Nanobody replacements against a Chloroflexota PRC-barrel domain

The nanobody covers a patch of strands, helices and loops on a PRC-barrel domain-containing protein from a Chloroflexota bacterium. This surface mixes acidic residues, arginines and a few nonpolar side chains. All structures and effects on binding here come from computation, not experiment.

Target sequence: MVGDRMFEDETSVAWRAMPRHAPVVGADGAEIGTAETLLADDDEDIFHGIVLKRKPGGEKVEIPARRITRITTRRVVTDLGPSDAQALPAYKEK

Starting nanobody: QVQLQESGGGLVQAGGSLRVSCAASGRTSSIQIMAWFRQAPGKEREFLAAMRSERYADYGDSVRGRFTISRDYAKNSVDLQLDGLRPEDTAVYYCAAARPINPELTPEDFDYWGQGTQVTVSS

The two are predicted to dock like this:
């Protein structure tokens, strides 16, 4: 997959170290928005995913952990194609 | 605590195919990555394949194009389809799992291991 190769020079980090407002990219390397919130259970050491703020438009949607390929000091890399990115479920604050 | 159990190993003729499977049990919600390694006698454990995400798999160079990894998130299992087998593929095949999202794909970065399943490829 081209995405992982495209950012191979970046340092990988654990999900707890995700950069604030990190750019989030799809499978083709294009930015789809920014990572606004970790969805995680820190006490149980479980990563559930992130809240993405879309670019453009600013709508908040959820990306589940199983679609996240890698987190680096610079960005979040996903395996989402363009249609996948458009179909993400809206994030609703409790 | 996660337990991994491999199955599906055996004896196969060169050029043949085999499917090895790994079932995870226990606290499987903490697992981010599942992978396959192998170890031939007298050799270091070799990375074969990992499901980094639902639609993105990494493969070791020696097996790219011949082996296919797949993961069933509902069943907490990972399979490795072994095609075009050669005698040099003979090894114990190990399932591994990691809690962190970004392991370096070396044995040291995986938290949980199965006991392995023997694959023997005859000439």
């Amino acid at each position: 997959m081209v995405g992982d190769r495209m950012f191979e020079d970046e340092t990988s980090v654990a999900w707890r170290a995700m950069p604030r407002h990190a750019p989030v990219v799809g499978a083709d390397g294009a930015e789809i928005g920014t990572a606004e919130t970790l969805l995680a259970d820190d006490d149980e050491d479980i990563f559930h995913g992130i809240v993405l703020k879309r670019k453009p438009g600013g709508e908040k949607v959820e990306i589940p952990a199983r679609r996240i390929t890698r987190i680096t000091t610079r960005r979040v890399v996903t395996d989402l194609g363009p249609s996948d990115a458009q179909a993400l479920p809206a994030y609703k604050e409790k | 605590q996660v337990q991994l159990q491999e199955s599906g190993g055996g004896l196969v003729q060169a050029g043949g195919s085999l499917r090895v499977s790994c079932a995870a049990s226990g606290r499987t919600s903490s697992i981010q990555i599942m992978a396959w390694f192998r170890q031939a006698p007298g050799k270091e454990r070799e990375f074969l394949a990992a499901m980094r995400s639902e639609r993105y798999a990494d493969y070791g160079d020696s097996v790219r194009g011949r082996f296919t990894i797949s993961r069933d998130y509902a069943k907490n299992s990972v399979d490795l389809q072994l095609d075009g087998l050669r005698p040099e593929d003979t090894a114990v095949y190990y399932c591994a799992a990691a809690r962190p999202i970004n392991p370096e794909l070396t044995p040291e970065d995986f938290d949980y291991w199965g006991q392995g399943t023997q694959v023997t490829v005859s000439s």

Numbering runs sequentially along each chain, not by an antibody scheme. Replacements are always in the binder, and each candidate is built on and compared with the current lead, initially the starting nanobody.

The first candidate combines S29T, R52Y and Y56F. S29 in CDR1 grazes target I46. In CDR2, R52 and Y56 rest on target T69, and Y56 also on target D4. For binding, the set is predicted to be strongly detrimental. No reliable pose emerges, so the contacts cannot explain why.

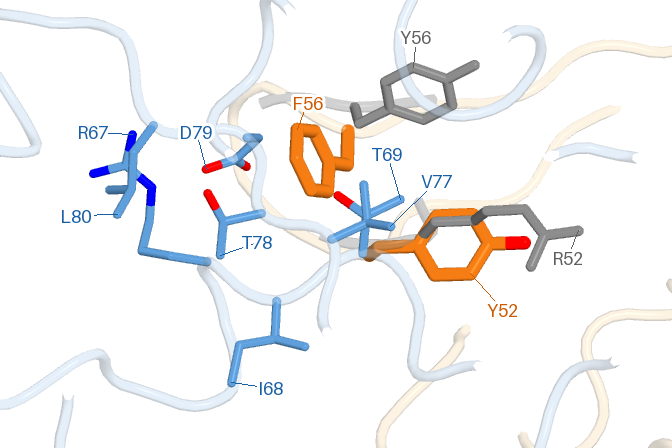
Y56F and R52Y overlaid on the lead's pose near target R67, T69 and D79, with old side chains gray, new ones orange and target residues blue. Throughout, dashed lines are the polar contacts of just the one model drawn; the description keeps to bonds found in a majority of the models.

Next come S29F, E54A and P107I. S29 brushes target I46, and P107 in CDR3 has no steady contact. E54 in CDR2 salt-bridges target R66, packs against target R66 and R67, and hydrogen-bonds through its backbone to target R66 and D79. This binder is predicted to underperform the current lead badly, and its placement is uncertain. Alanine cannot form the salt bridge, which may contribute.

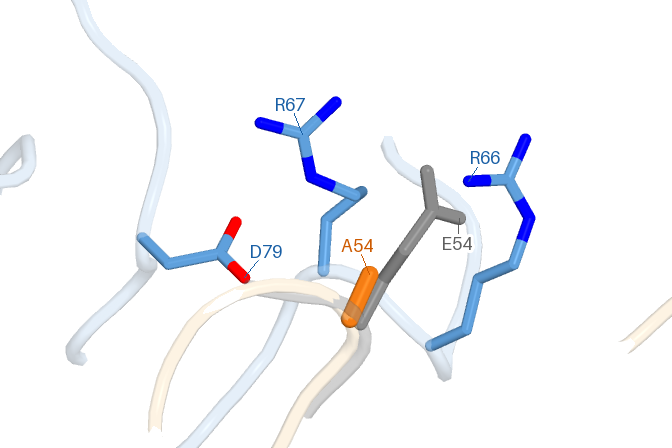
E54A beside target R66, R67 and D79.

S30F, Y56M and I101V span all three loops. S30 skims target D45 and I46, Y56 lies against target D4 and T69, and I101 against target F47 and I71. The model estimates sharply diminished binding and finds no dependable pose. Valine may reach the nonpolar pair less well, though any of the three could be responsible.

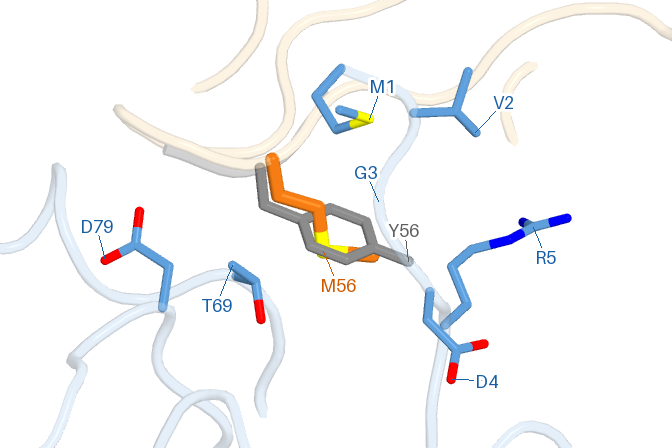
Y56M near target D4, R5 and T69.

R52G, R55Q and Y56N all fall in CDR2, where R52 and Y56 contact target T69. R55 packs on target R67, despite their like charges, and on target D79, which its backbone also hydrogen-bonds. It salt-bridges target D84 too. The variant probably binds far less strongly. Its pose is unresolved, but losing two arginines may leave the loop less suited to the nearby aspartates.

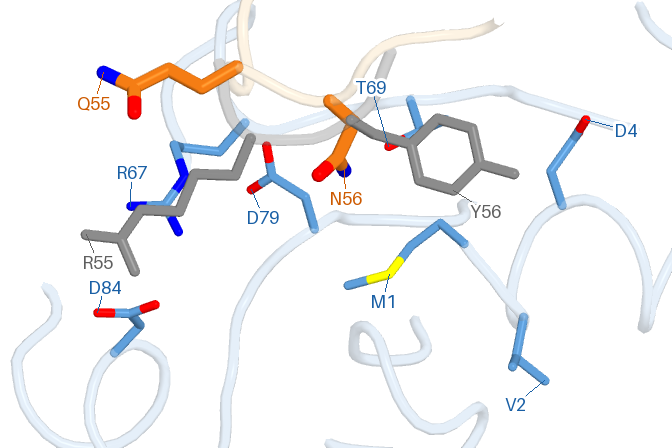
Y56N and R55Q overlaid on the lead's pose near target T69, D79 and D84.

Another candidate carries Q32I, S53N and R55Y. Q32 in CDR1 hydrogen-bonds to the backbone of target A65. S53 sits against target R67 and T69 and hydrogen-bonds to target T69 and D79, while R55 pairs with target D84. The predicted effect is highly detrimental, with no trustworthy pose. Isoleucine has no polar side chain and tyrosine no charge, so several polar links may go at once.

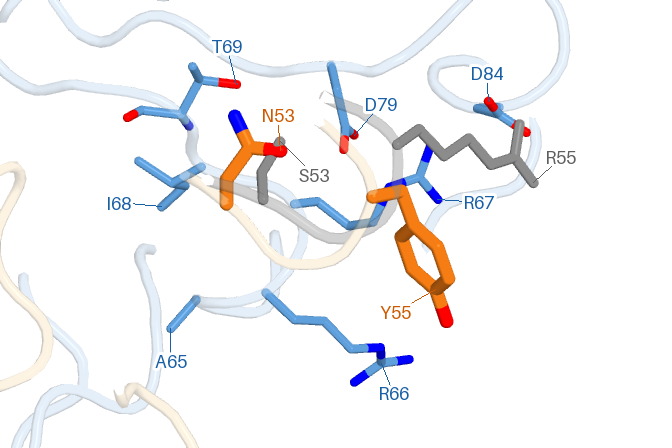
R55Y and S53N overlaid on the lead's pose near target R67, D79 and D84.

S53G, R55L and Y56H alter the stretch that meets target R67, T69, D79 and D84. In the model, this binder falls far behind the current lead and cannot be placed reliably. Removing both the serine hydroxyl and the arginine charge is a plausible cause.

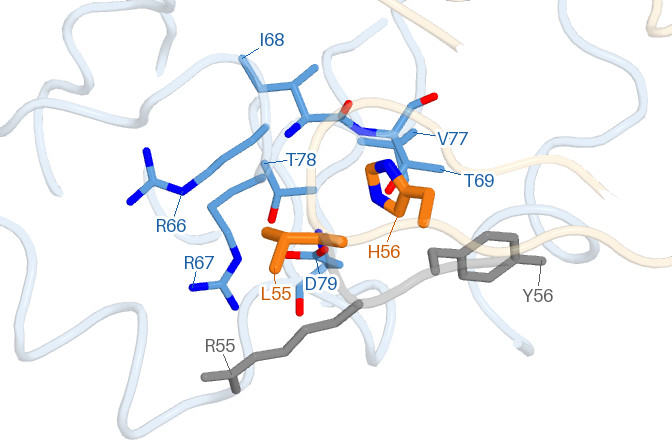
Y56H and R55L overlaid on the lead's pose near target R67, T69 and D79.

S30W, S53G and E54D replace a light contact with target D45 and I46, the serine bonded to target T69 and D79, and the partner of target R66. Estimated binding drops steeply, and the pose is uncertain. Aspartate keeps the charge but has less reach, although tryptophan's bulk or the missing hydroxyl could matter as much.

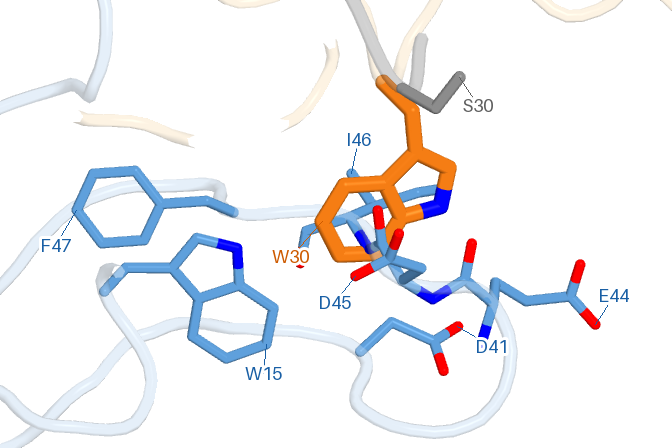
S30W overlaid on the lead's pose near target E44, D45 and I46.

In S29T, S53L and R55F, the outgoing S29 grazes target I46, while S53 and R55 make polar links to target T69, D79 and D84. The variant probably binds much more weakly. No clear pose results, and nonpolar side chains seem a poor match for those polar partners.

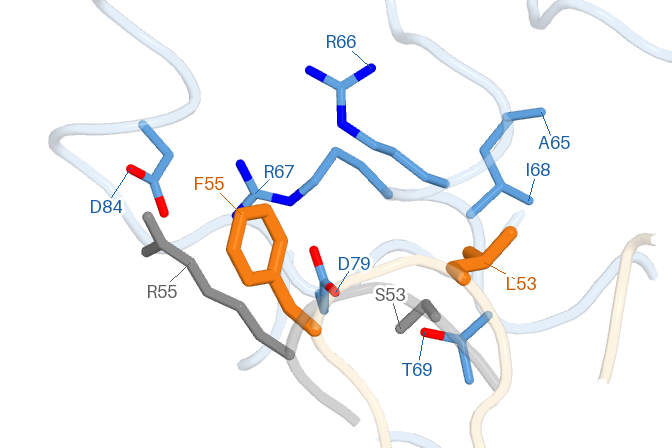
R55F and S53L overlaid on the lead's pose near target R67, T69 and D84.

S29G, R99N and I101F follow. S29 brushes target I46, and in CDR3, R99 salt-bridges target D45 while I101 packs on target F47 and I71. For binding, the combination is predicted to be beneficial, and it becomes the current lead. G29 still grazes target I46, N99 trades the salt bridge for a hydrogen bond to target W15, and F101 adds target I68, T69 and R70 to the earlier packing. Binder Y56 loses touch with target D4. The broader packing and new hydrogen bond may outweigh the losses, though neither is tested alone.

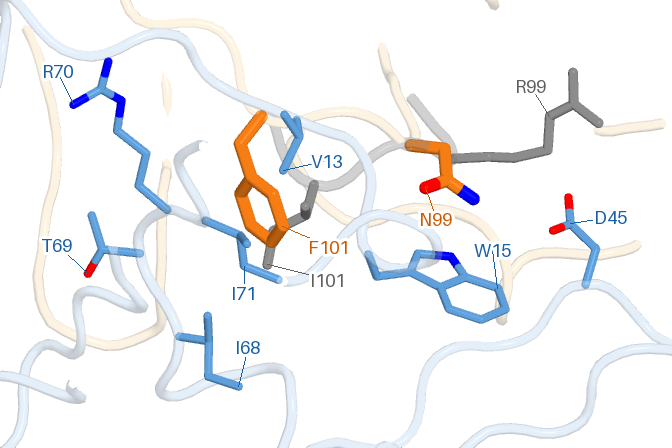
I101F and R99N among target W15, D45, I68, R70 and I71.

The next candidate has E54V, F101I and P103I. E54 pairs with target R66, F101 covers target F47 and I68 through I71, and P103 rests on target S12. It is predicted to trail the current lead by a wide margin, without a settled pose. Losing the salt bridge and the ring's packing together may be responsible.

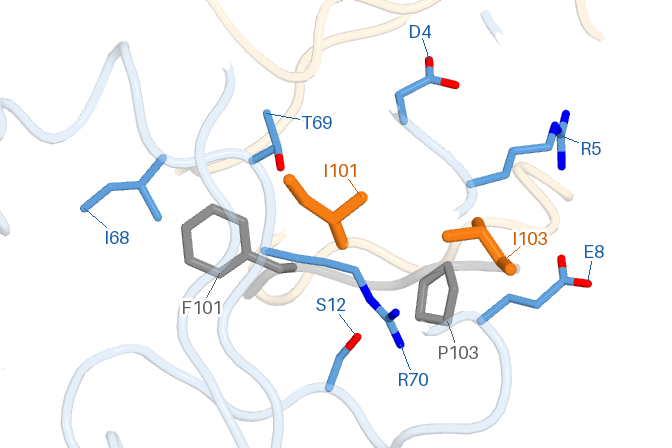
F101I and P103I near target S12, I68, T69 and R70.

Y56D, N99Q and P103Q replace residues that touch target T69, W15 and S12, respectively. The model estimates essentially unchanged binding, and the current lead stays. D56 keeps the packing on target T69 and salt-bridges target R5, Q99 leaves target W15 and only skims target D45, and Q103 packs on target R70. Gains and losses may cancel, and position 56 appears not to need a ring.

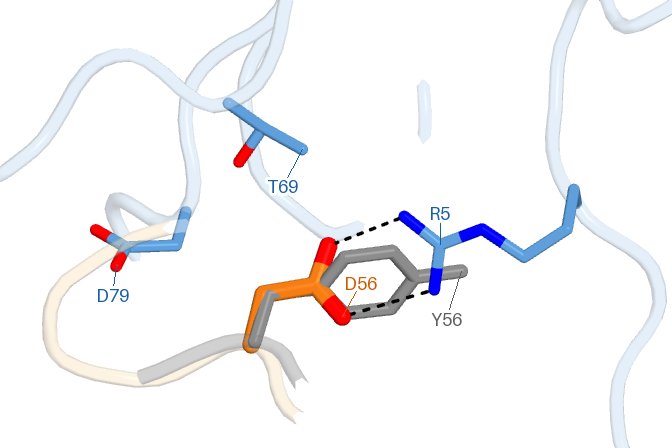
Y56D beside target R5, T69 and D79.

R52L, Y59R and N102L come next. R52 packs on target T69, close to the like charge of target R5, while Y59 and N102 have no steady contacts in this lead. The variant probably binds far less strongly. With no credible pose, the contacts offer no explanation.

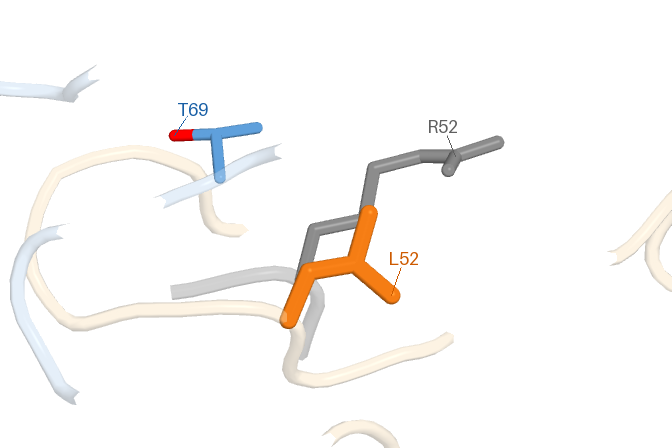
R52L overlaid on the lead's pose beside target T69.

G29S, S53G and F101I change the glycine near target I46, the serine bonded to target T69 and D79, and the ring against target F47 and I68 through I71. The predicted effect is severely detrimental, and the pose is uncertain. Two replacements merely restore starting residues, which makes the lost S53 hydroxyl a suspect, though not an isolated one.

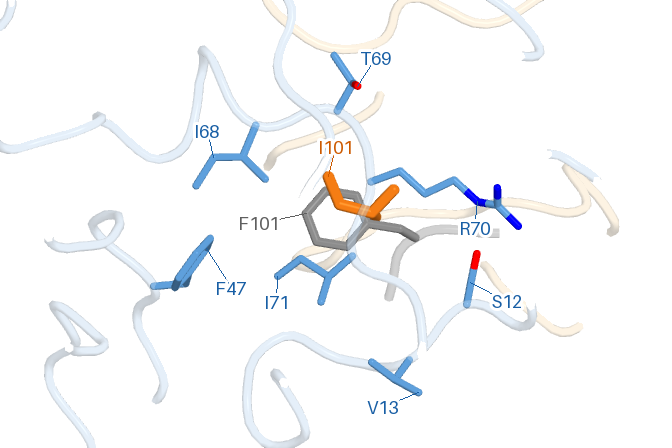
F101I near target F47, I68, R70 and I71.

Another candidate joins S30V, F101L and P103I. S30 skims target D45 and I46, F101 spreads over target F47 and I68 through I71, and P103 meets target S12. This binder is predicted to outbind the current lead by a wide margin and takes its place. V30 also grazes target E44, L101 packs only on target I71, and I103 has no steady contact. Binder N102 now packs on target S12, V13 and A14, while binder D58 loses a salt bridge to target R5. Exchanging the ring and the rigid proline may let CDR3 settle better, but the contacts only partly explain so large a gain.

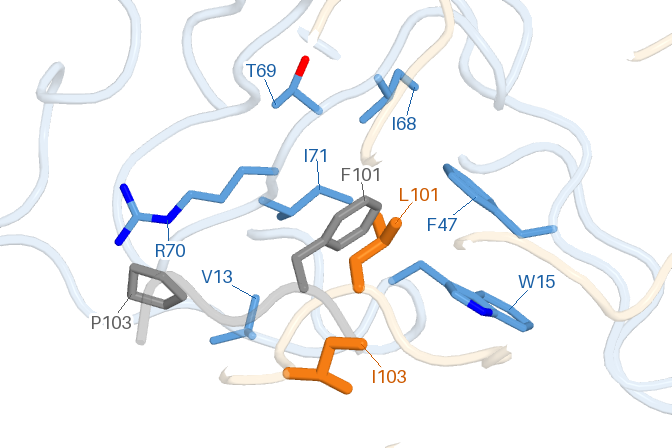
F101L and P103I near target V13, F47, R70 and I71.

E54D, L101F and N102D alter the contacts with target R66, with target I71, and with target S12 through A14, respectively. The model estimates greatly diminished binding and gives no firm pose. Phenylalanine served in an earlier lead, so suspicion leans toward the shorter acid at 54 or the new charge at 102.

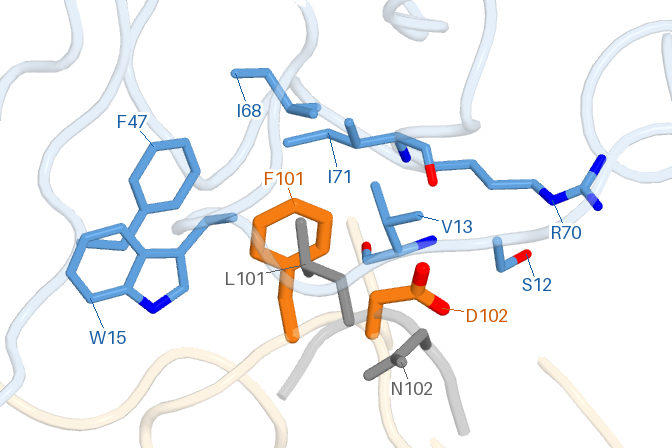
L101F and N102D near target S12, V13, F47 and I71.

G29S and V30S restore the starting serines alongside R52I. G29 grazes target I46, V30 grazes target E44 through I46, and R52 rests on target T69. The variant probably binds much less strongly. S29 packs on target I46, S30 loses the light touch on target E44, and I52 still meets target T69. These small shifts do not account for the drop.

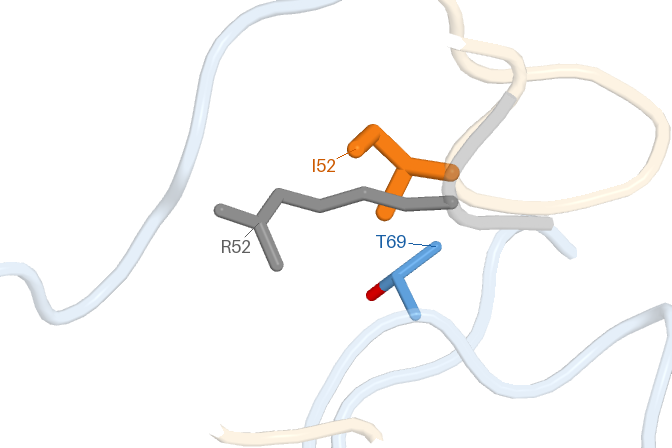
R52I beside target T69.

E54G, N99H and N102D come together next. E54 pairs with target R66, N99 hydrogen-bonds to target W15 and the backbone of target D45, and N102 lies along target S12 through A14. The set is predicted to be strongly detrimental, with no reliable placement. Glycine removes the salt bridge and may loosen CDR2, while both asparagines' contacts are also at risk.

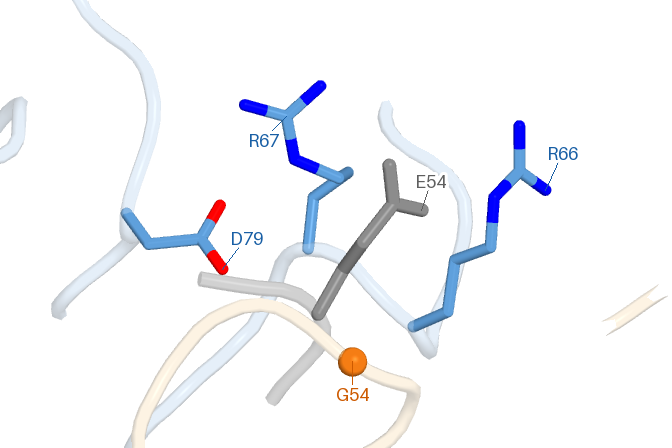
E54G overlaid on the lead's pose near target R66, R67 and D79.

V30S, E54V and N99H replace the valine near target E44 through I46, the partner of target R66, and the asparagine bonded to target W15 and D45. In the model, this binder badly underperforms the current lead, and its pose is unclear. The lost glutamate is again a likely contributor.

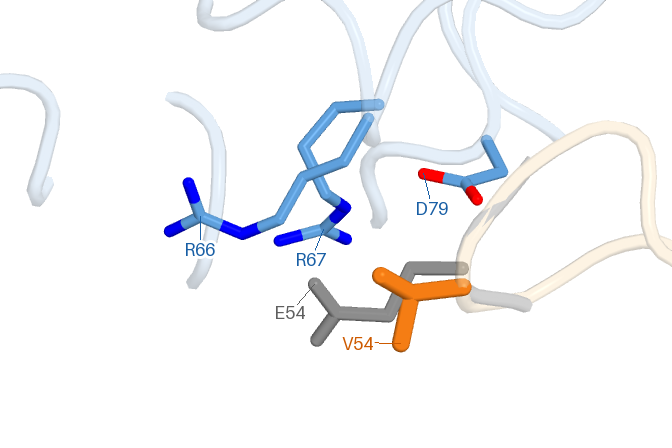
E54V overlaid on the lead's pose near target R66, R67 and D79.

G29T, R52Y and Y56A change the glycine beside target I46 and two residues resting on target T69. Estimated binding falls sharply, with no convincing pose. Crowding at 29 or 52 is possible, but there are no contacts to confirm it.

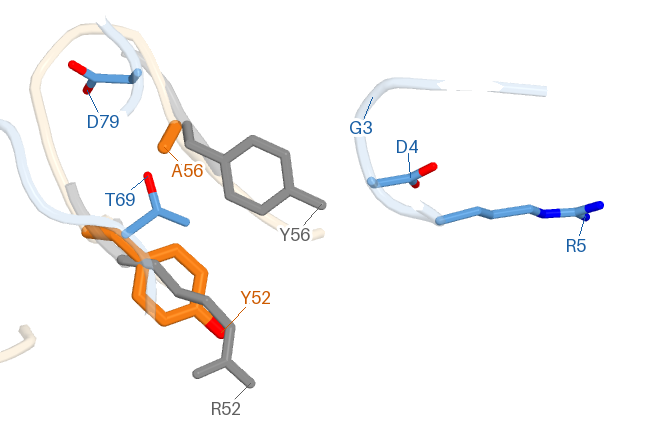
R52Y and Y56A overlaid on the lead's pose near target D4, R5 and T69.

The best design overall is the current lead, which carries S29G, S30V, R99N, I101L and P103I. It has a confidently modelled interface and is predicted to bind far better than the starting nanobody.

Final sequence: QVQLQESGGGLVQAGGSLRVSCAASGRTGVIQIMAWFRQAPGKEREFLAAMRSERYADYGDSVRGRFTISRDYAKNSVDLQLDGLRPEDTAVYYCAAANPLNIELTPEDFDYWGQGTQVTVSS

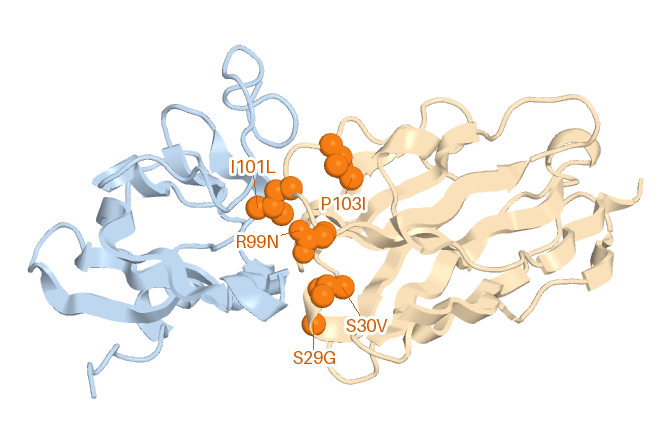
The final complex, with the target pale blue, the binder pale orange and side chains that differ from the start as orange spheres.

For this target, the predictions favor keeping the polar core of CDR2: R52 against target T69, a small hydroxyl at 53 for target T69 and D79, glutamate at 54 for target R66, and arginine at 55 for target D84. Every candidate that alters any of these fares far worse, even with aspartate at 54, although each carries other replacements too. Position 56 appears more tolerant. The modelled interface also retains binder R27 paired with target E44, Q32 against target F47 and A65, and framework Y73 on target R66.

The predicted gains come from combined changes in CDR1 and CDR3. They favor glycine at 29 and valine at 30, asparagine at 99 for target W15 and D45, and leucine at 101 against target I71. They also favor asparagine at 102 along target S12 through A14, with isoleucine at 103. On this evidence, it seems best to avoid bulky aromatics at 29 and 30, an acid at 102, and trading the charges or hydroxyl at 52 through 55 for nonpolar side chains.